# An antibody Fv against ribosomal protein uS8

The target is small ribosomal subunit protein uS8 from Candidatus Parcubacteria bacterium.

Target sequence: MLTDPIADMLTRLKNASRARKDTAVIPHSKEKLAILQILQGAGYVGEITRRGKRVKKRLEVELKYDEGGVPRIEAARRVSRPGQRVYARARTLRSSRRHRRGIAVLSTPQGIQTDEQARKANVGGEVLCEVF

Starting Fv, numbered sequentially along each chain: VH: EVKLDETGGGLVQPGRPMKLSCVASGFFVQLFYMNWVRQSPEKGLEWVAQIGLPNFKNETYYSDSVKGRFTISRDDSKSSVYLQMNNLRVEDMGIYYCTGTLVEFNYWGQGTSVTVSS VL: DVVMTQTPLSLPVSLGDQASISCRSSQSILDSDGDNLLRWYLQKPGQSPKVLIYKVSNRYSGVPDRFSGSGSGTDFTLKISRVEAEDLGVYFCSQDLDVPITFGGGTKLEIK

In silico complex, binder last:
């Protein structure tokens, strides 16, 4: 039984990256796909391919490495959990320092987006995860 | 404030074309699956077409009843979604809603009326 | 295609009554994470459908807590604990697992 699908996705991304695999395989959901598109736009993952049908539908996610073979994804942390939700207000995002290496991914009424995007849009939301 | 505004409906004769427009504000349309859904007394709510995310090359899907006659498209720079309806039939008559969906988010416009009669 | 069947088609009530509306899917609407992708809507005359509940039981912002959703397998229920005049209208369920997106035929909640 999968109690936190976003946490599962982050674990799969980390494990596949540490094993130096070309791709990670993630059970499909629209929410996970939206998060992966944010990570793709931020340069943490490459191409995202949909495979299979219905309950067997999955996402194949290209993993990235630098010239020395170091995974682009160094760490990934689940923030908001089904049993304990975590939110950030727009003012809190505005006061955050930009010099962090990673990103936070938020669920907002304007869409799923990064903490920087949410700050510029002056909107808060649920903090889904952080990726470094 | 999230808002979807449909325009372009009206009276049209069978066999003729019509183009519907949907202008969105308050959210980023490129992050949403965008749909047209129609409503009639006979069939209730009926999904018509979906256009997917730009990252997947704006894949389009159509109900069997409109496939080959209708075309959904989007212009993200104008925050707009369109439905080109060709060779309209009486059974296409109804109120057409533009909708956007992403997980929990599900946005609906107020609808535009399409009347098909000779 | 997933067929969504609502019962009853008409539900006459008195104000203050509890109301219960059923929606059944012809096949599983579980996604790969085990979530049932079911929504409930209320449509008042002359208006578009308004969202009430997503993923079976989660209320949208602004929806009173007298609305509750439940269900398992292919059987889903919307309950209204104390019907108010503003709750009258036609209720729809929908699934959004894959296209075609499909809707129930509606349940009209009306005064006896």
């Amino acid at each position: 039984m999968l109690t936190d699908p976003i946490a599962d996705m982050l674990t799969r991304l980390k494990n596949a990256s540490r094993a130096r695999k070309d791709t990670a395989v993630i059970p499909h959901s629209k929410e996970k796909l939206a998060i992966l598109q944010i990570l793709q736009g931020a340069g943490y993952v490459g191409e995202i391919t949909r495979r299979g049908k219905r309950v067997k539908k999955r996402l194949e996610v290209e993993l990235k490495y630098d010239e020395g073979g170091v995974p682009r994804i160094e760490a990934a942390r689940r923030v908001s959990r089904p049993g304990q939700r975590v939110y950030a207000r727009a003012r809190t995002l505005r006061s955050s320092r930009r010099h962090r290496r990673g990103i936070a991914v938020l669920s907002t009424p304007q869409g799923i987006q990064t903490d920087e995007q949410a700050r510029k849009a002056n909107v808060g939301g649920e903090v889904l995860c952080e990726v470094f | 404030e999230v808002k979807l505004d449909e325009t372009g409906g009206g009276l049209v004769q069978p066999g003729r074309p019509m183009k519907l427009s949907c202008v969105a504000s308050g959210f980023f349309v490129q992050l949403f699956y965008m749909n047209w859904v129609r409503q009639s007394p006979e069939k209730g709510l009926e999904w018509v077409a979906q256009i997917g995310l730009p990252n997947f090359k704006n894949e389009t899907y159509y109900s069997d009843s409109v496939k080959g006659r209708f075309t959904i498209s989007r212009d993200d720079s104008k925050s707009s979604v369109y439905l080109q309806m060709n060779n309209l039939r009486v059974e296409d008559m109804g109120i057409y809603y533009c909708t956007g969906t992403l997980v929990e988010f599900n946005y609906w416009g107020q609808g535009t009326s399409v009347t098909v009669s000779s | 295609d997933v067929v969504m069947t609502q019962t009853p088609l008409s539900l006459p009530v008195s104000l203050g009554d509890q109301a219960s509306i059923s929606c059944r899917s012809s096949q599983s609407i579980l996604d790969s994470d085990g979530d049932n992708l079911l929504r409930w809507y209320l449509q008042k005359p002359g208006q578009s459908p308004k969202v009430l509940i997503y993923k079976v039981s989660n209320r949208y912002s602004g929806v009173p807590d007298r609305f509750s959703g439940s269900g398992s397998g292919t059987d889903f229920t919307l309950k209204i604990s104390r019907v108010e005049a503003e709750d009258l209208g036609v209720y729809f369920c929908s699934q959004d697992l894959d296209v075609p997106i499909t809707f129930g035929g509606g349940t009209k909640l009306e005064i006896k």

All structures and effects described here are computed predictions that no experiment has confirmed.

## Around target R50

Against the target, the heavy-chain E59→Q mutant is predicted to perform worse than its parent, the starting design. E59, in CDR-H2, forms a salt bridge with target R50. Glutamine is similar in size but neutral, so the lost charge pairing is the likely cause. The mutant cannot be placed reliably on the target, and the parent stays.

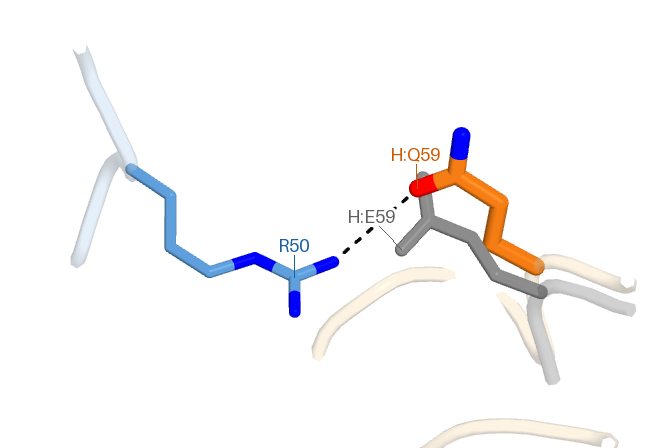
Heavy-chain E59→Q beside target R50, with the old side chain gray, the new one orange and the target blue. These views use one predicted model apiece and draw its polar contacts as dashes; the text counts only contacts that most of the models share.

Under heavy-chain F28→E and E59→W with light-chain D98→E, predicted affinity drops sharply. In the parent, F28 of CDR-H1 rests against target Q110 and shares a backbone hydrogen bond with it, while D98 of CDR-L3 pairs with target K57. The mutant has no dependable modelled position. It again removes the acid facing target R50, but any of the replacements could contribute, and none is kept.

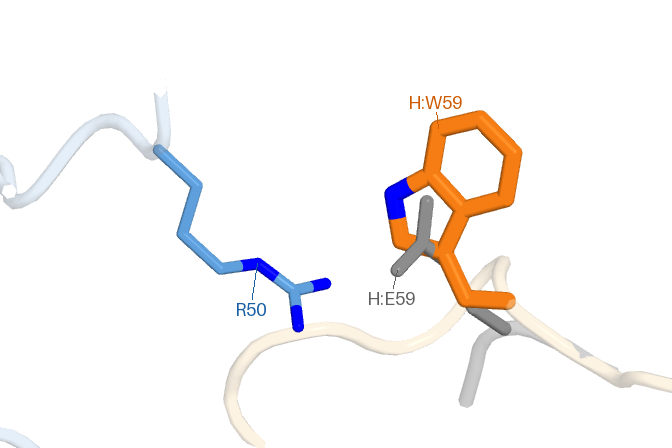
Heavy-chain E59→W near target R50, with the mutant laid onto the parent's pose.

Binding after heavy-chain F56→P and light-chain D33→A is predicted to be much weaker. F56, in CDR-H2, lies against target L33, I48 and R50. D33, in CDR-L1, touches target P5 and forms a salt bridge with target K32. The mutant's placement is uncertain, but proline offers less nonpolar surface and restricts the backbone, and alanine has no charge. Both are discarded.

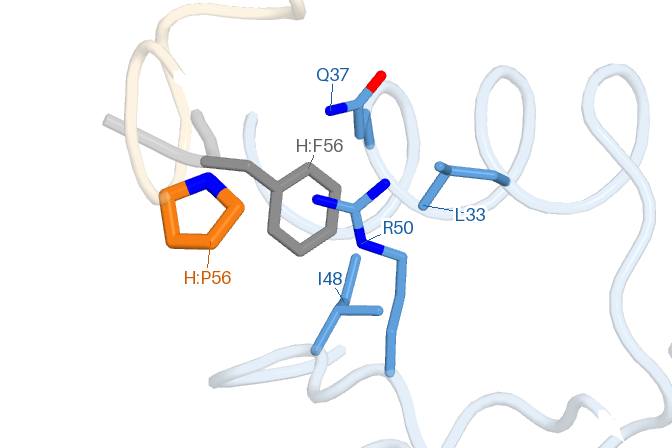
Heavy-chain F56→P, laid onto the parent's pose, with target L33, Q37, I48 and R50.

## CDR-L1 and CDR-H2

Our model suggests that light-chain D33→E greatly hinders recognition of the target. Glutamate keeps the charge that pairs with target K32 and adds just one methylene, yet no trustworthy complex emerges. The site therefore seems to need aspartate's short reach as well as its charge. D33 stays.

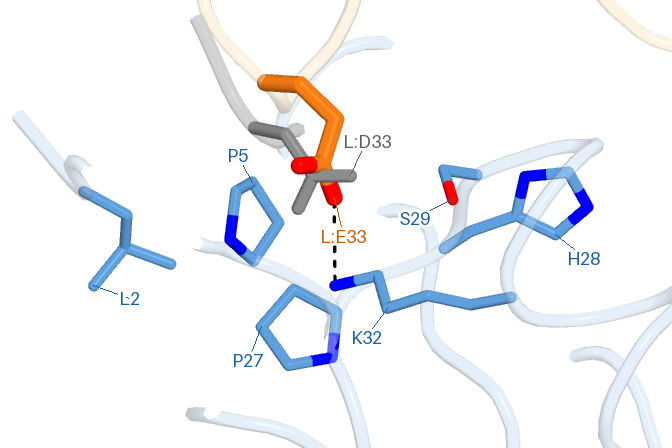
Light-chain D33→E with target L2, P5, P27, H28, S29 and K32.

The mutant with heavy-chain N55→D and F56→G is predicted to fare far worse than the parent. N55, in CDR-H2, lies against target Q37 and hydrogen-bonds to target Q40. Aspartate lacks its side-chain hydrogen-bond donor, and glycine removes the neighbouring ring altogether. Either could explain the result, and the mutant's contacts remain unresolved. The parent is retained.

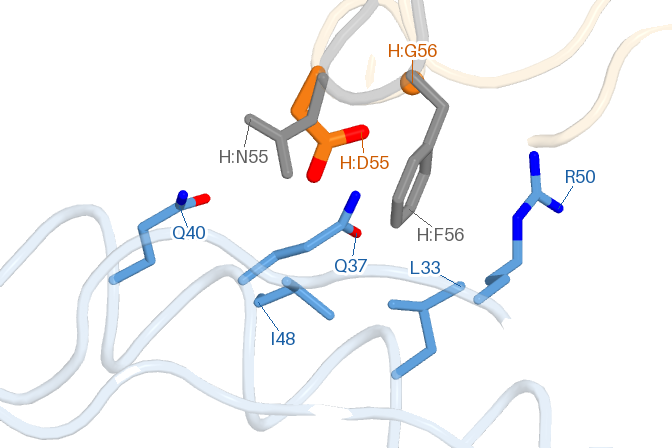
Heavy-chain N55→D and F56→G, laid onto the parent's pose, with target L33, Q37, Q40, I48 and R50.

With heavy-chain N55→S and light-chain D33→M, expected affinity falls steeply. Serine may be too short to reach target Q40, and methionine cannot form a salt bridge with target K32. No reliable structure is available to check either idea, and the starting design remains the parent.

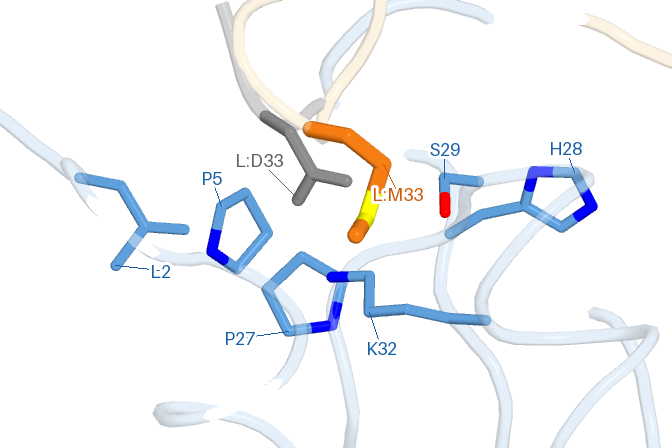
Light-chain D33→M, laid onto the parent's pose, with target L2, P5, P27, H28, S29 and K32.

## The target's Q110 loop and basic patches

After heavy-chain L31→F and G52→Q with light-chain L97→E, modelled binding is stronger. In CDR-H1, F31 keeps leucine's contact with target G111 and extends to target Q113. G52 in CDR-H2 and L97 in CDR-L3 have no consistent partners in the parent, whereas Q52 hydrogen-bonds to target R50 and E97 forms a salt bridge with target R54. Heavy-chain F32 and L102 also gain contacts with target Q110 and I112, respectively.

An amide and an acid both suit arginine, though the credit cannot be divided among the replacements. This mutant becomes the parent.

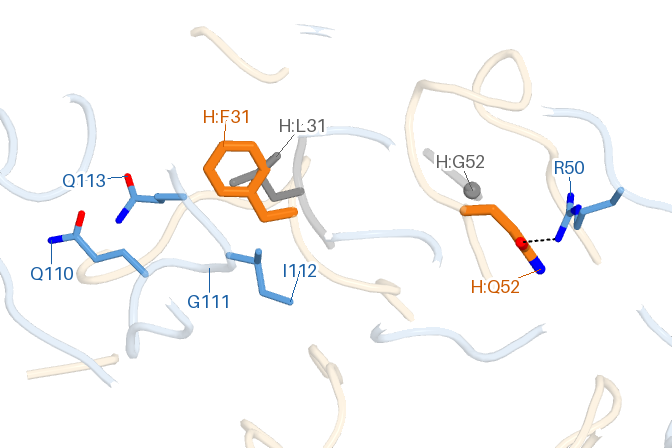
Heavy-chain L31→F and G52→Q with target R50, Q110, G111, I112 and Q113.

The model indicates that light-chain D33→Y severely impairs recognition. In the new parent, D33 touches target L2 and P5, shares a backbone hydrogen bond with that L2, and still pairs with target K32. The mutant cannot be positioned with confidence. A bulky neutral ring offers neither the charge nor the compactness this site appears to need, and D33 stays.

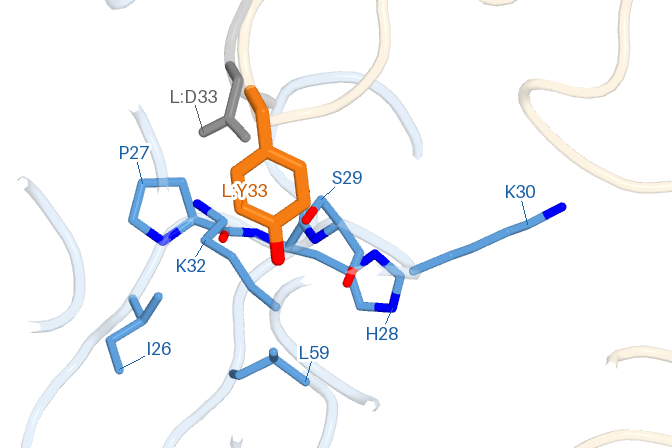
Light-chain D33→Y, laid onto the parent's pose, with target I26, P27, H28, S29, K30, K32 and L59.

Against the target, the mutant carrying heavy-chain F31→N and F56→L is predicted to outperform the parent. N31 gives up the ring's packing against target G111 and Q113, and only grazes target Q37 and Q110 to I112. L56 preserves the contacts with target L33 and R50, so an aromatic ring seems unnecessary there.

Nearby, heavy-chain Y33 and N55 gain hydrogen bonds to the backbone of target K30 and L33, respectively, and heavy-chain P54 takes over from L53 against target Q37. The smaller side chains may let these loops settle against the target's helix. Both are carried forward.

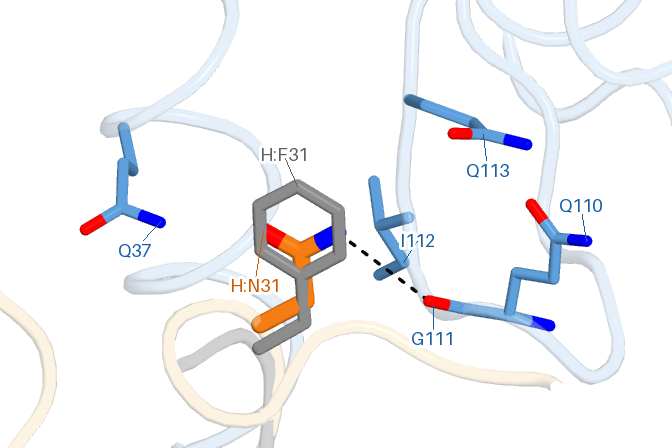
Heavy-chain F31→N with target Q37, Q110, G111, I112 and Q113.

## CDR-H3 and the helix around target Q37

Under heavy-chain E104→Q, computed affinity goes down. E104, in CDR-H3, sits near the like-charged target E126, so neutralizing it might seem helpful. Q104 only brushes target S107, while heavy-chain L102 gains a contact with target K30. These contacts do not explain the decline, and E104 stays.

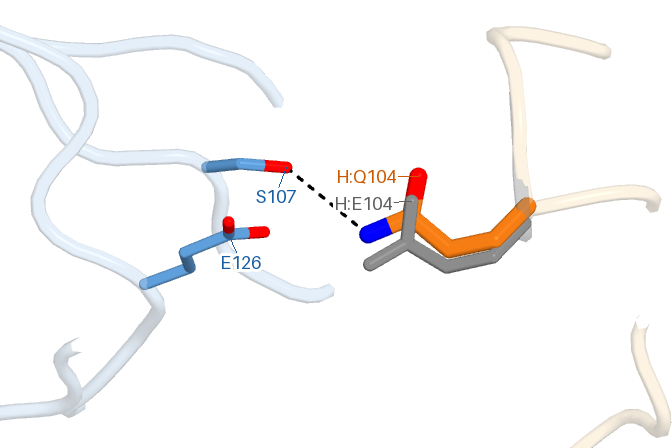
Heavy-chain E104→Q with target S107 and E126.

Binding after heavy-chain N55→Y and F105→Q is expected to be far weaker. N55 now nestles against target L33, Q37 and I48, with hydrogen bonds to the first two, but tyrosine retains only contact with target Q37. In CDR-H3, F105 covers target T108 and P109, whereas glutamine merely skims target S107 and T108.

Heavy-chain Y33 also loses its hydrogen bond to target K30, and heavy-chain L53 its contact with target L33. Losses at both sites plausibly contribute, and neither replacement is kept.

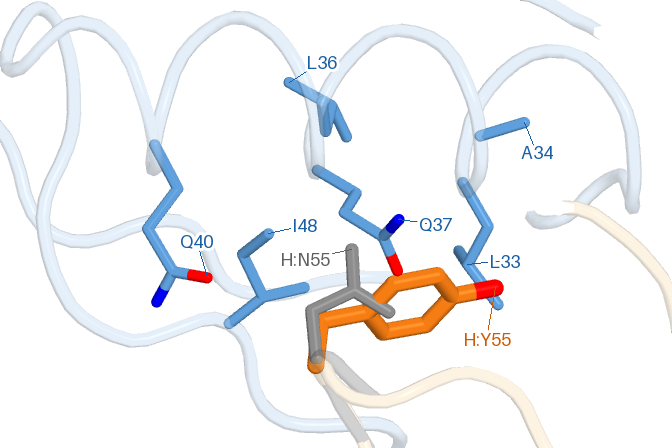
Heavy-chain N55→Y with target L33, A34, L36, Q37, Q40 and I48.

Our model suggests that heavy-chain F27→L and N55→D with light-chain E97→D strongly hinder recognition. L27, in CDR-H1, still touches target Q110. D55 lies against target Q37 and Q40 without asparagine's hydrogen bonds, perhaps because a carboxylate cannot donate to a backbone carbonyl. D97 loses the backbone hydrogen bond that E97 makes to target K57.

Heavy-chain Y33 again loses its bond to target K30, and contact with target Q37 shifts from heavy-chain P54 back to L53. No single replacement can be blamed, and the parent stands.

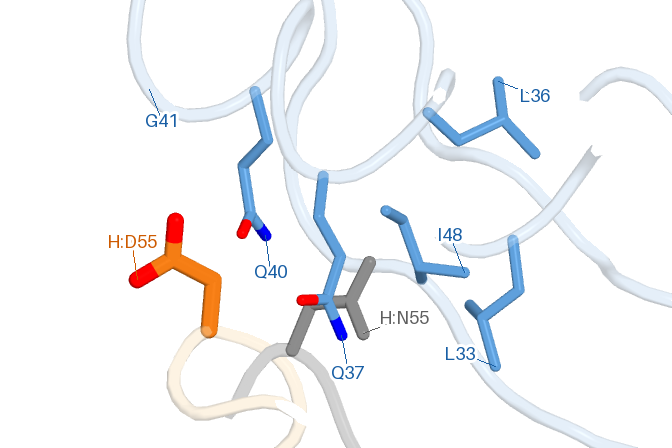
Heavy-chain N55→D with target L33, L36, Q37, Q40, G41 and I48.

The heavy-chain P54→Q mutant is predicted to do worse than the parent. Proline rests against target Q37, while glutamine makes a backbone hydrogen bond to it instead. The ring's packing, or the rigidity it gives CDR-H2, may be worth more than that bond. P54 stays.

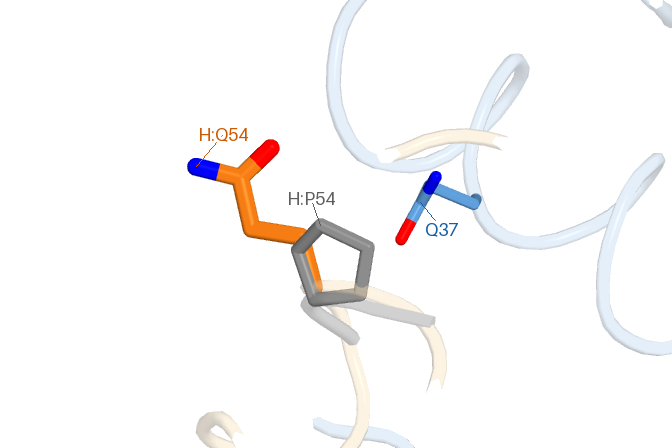
Heavy-chain P54→Q beside target Q37.

## CDR-H1 and the strand at target E47

Under heavy-chain F27→H, predicted affinity goes up. Phenylalanine touches target Q110, but histidine has no consistent target contact. Elsewhere, heavy-chain V2 meets target P109, heavy-chain K57 forms a salt bridge with target E47, and heavy-chain L102 reaches target K30. Light-chain D33 loses its backbone hydrogen bond with target L2. The benefit appears indirect, perhaps from a small shift in how the Fv sits. This mutant becomes the parent.

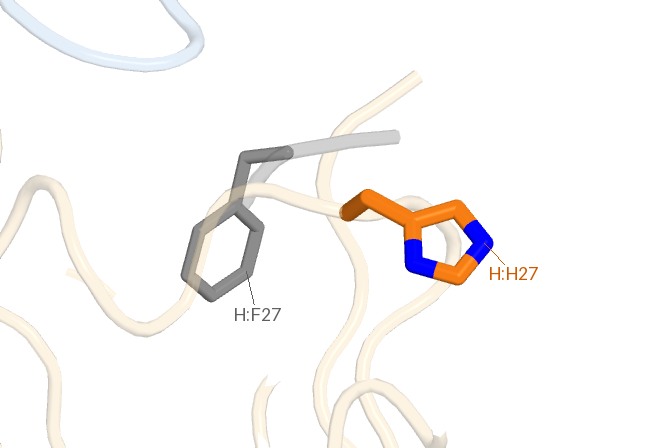
Heavy-chain F27→H, with the parent laid onto the mutant's pose and no target residue close enough to draw.

After heavy-chain Q52→V and K57→R with light-chain L30→I, computed binding is weaker. Valine cannot make glutamine's hydrogen bond to target R50 and hardly reaches it. Heavy-chain R57 keeps the salt bridge with target E47, and position 30 in CDR-L1 grazes target V55 either way. Light-chain E97 loses a salt bridge with target K57. The lost polar contacts are plausible causes, though no replacement is isolated. None is kept.

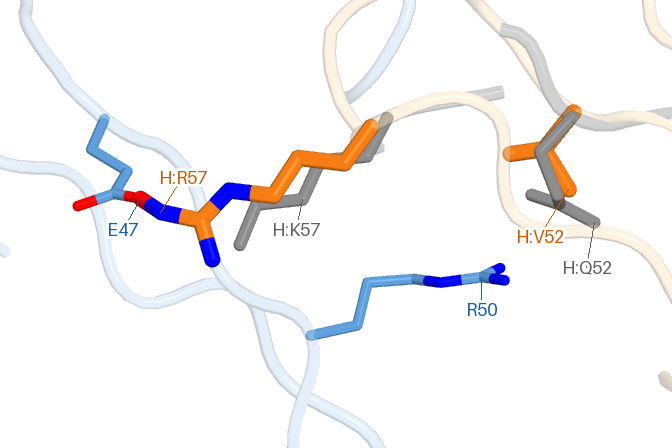
Heavy-chain K57→R and Q52→V with target E47 and R50.

## The whole interface

The best design carries heavy-chain F27→H, L31→N, G52→Q and F56→L, plus light-chain L97→E. Its interface is modelled with confidence, and it is predicted to bind far better than the starting Fv.

Its sequence: VH: EVKLDETGGGLVQPGRPMKLSCVASGHFVQNFYMNWVRQSPEKGLEWVAQIQLPNLKNETYYSDSVKGRFTISRDDSKSSVYLQMNNLRVEDMGIYYCTGTLVEFNYWGQGTSVTVSS VL: DVVMTQTPLSLPVSLGDQASISCRSSQSILDSDGDNLLRWYLQKPGQSPKVLIYKVSNRYSGVPDRFSGSGSGTDFTLKISRVEAEDLGVYFCSQDEDVPITFGGGTKLEIK

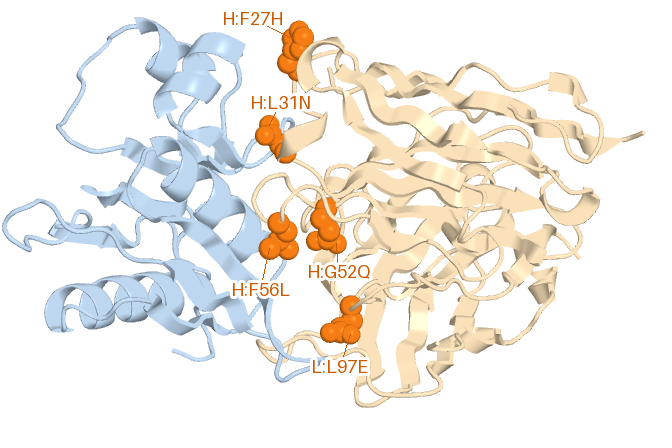
The final complex, with the target pale blue, the binder pale orange and side chains that differ from the start as orange spheres.

The predictions favor acids facing the target's basic residues. Light-chain D33 pairs with target K32 and seems to need both its charge and its length. Heavy-chain E59 pairs with target R50, supported by the amide of heavy-chain Q52. Light-chain D96 and E97 meet target K30 and K57, while heavy-chain K57 supplies a positive charge for target E47.

Along target L33 to Q37, they favor proline at heavy-chain 54, a small hydrogen-bonding amide at 55 and a sizeable nonpolar side chain at 56, where leucine suffices. Target T108 to G111 is covered by heavy-chain F28, F32 and F105, with polar residues accepted at heavy-chain 27 and 31. The evidence for many of these positions comes only from combined replacements or modelled contacts.

The predictions argue against lengthening light-chain D33, neutralizing heavy-chain E59 or exchanging heavy-chain P54 for glutamine. Every mutant that replaces heavy-chain N55 also fares poorly, though always alongside other changes. Even heavy-chain E104, despite its like-charged neighbour on the target, is predicted to serve better than glutamine.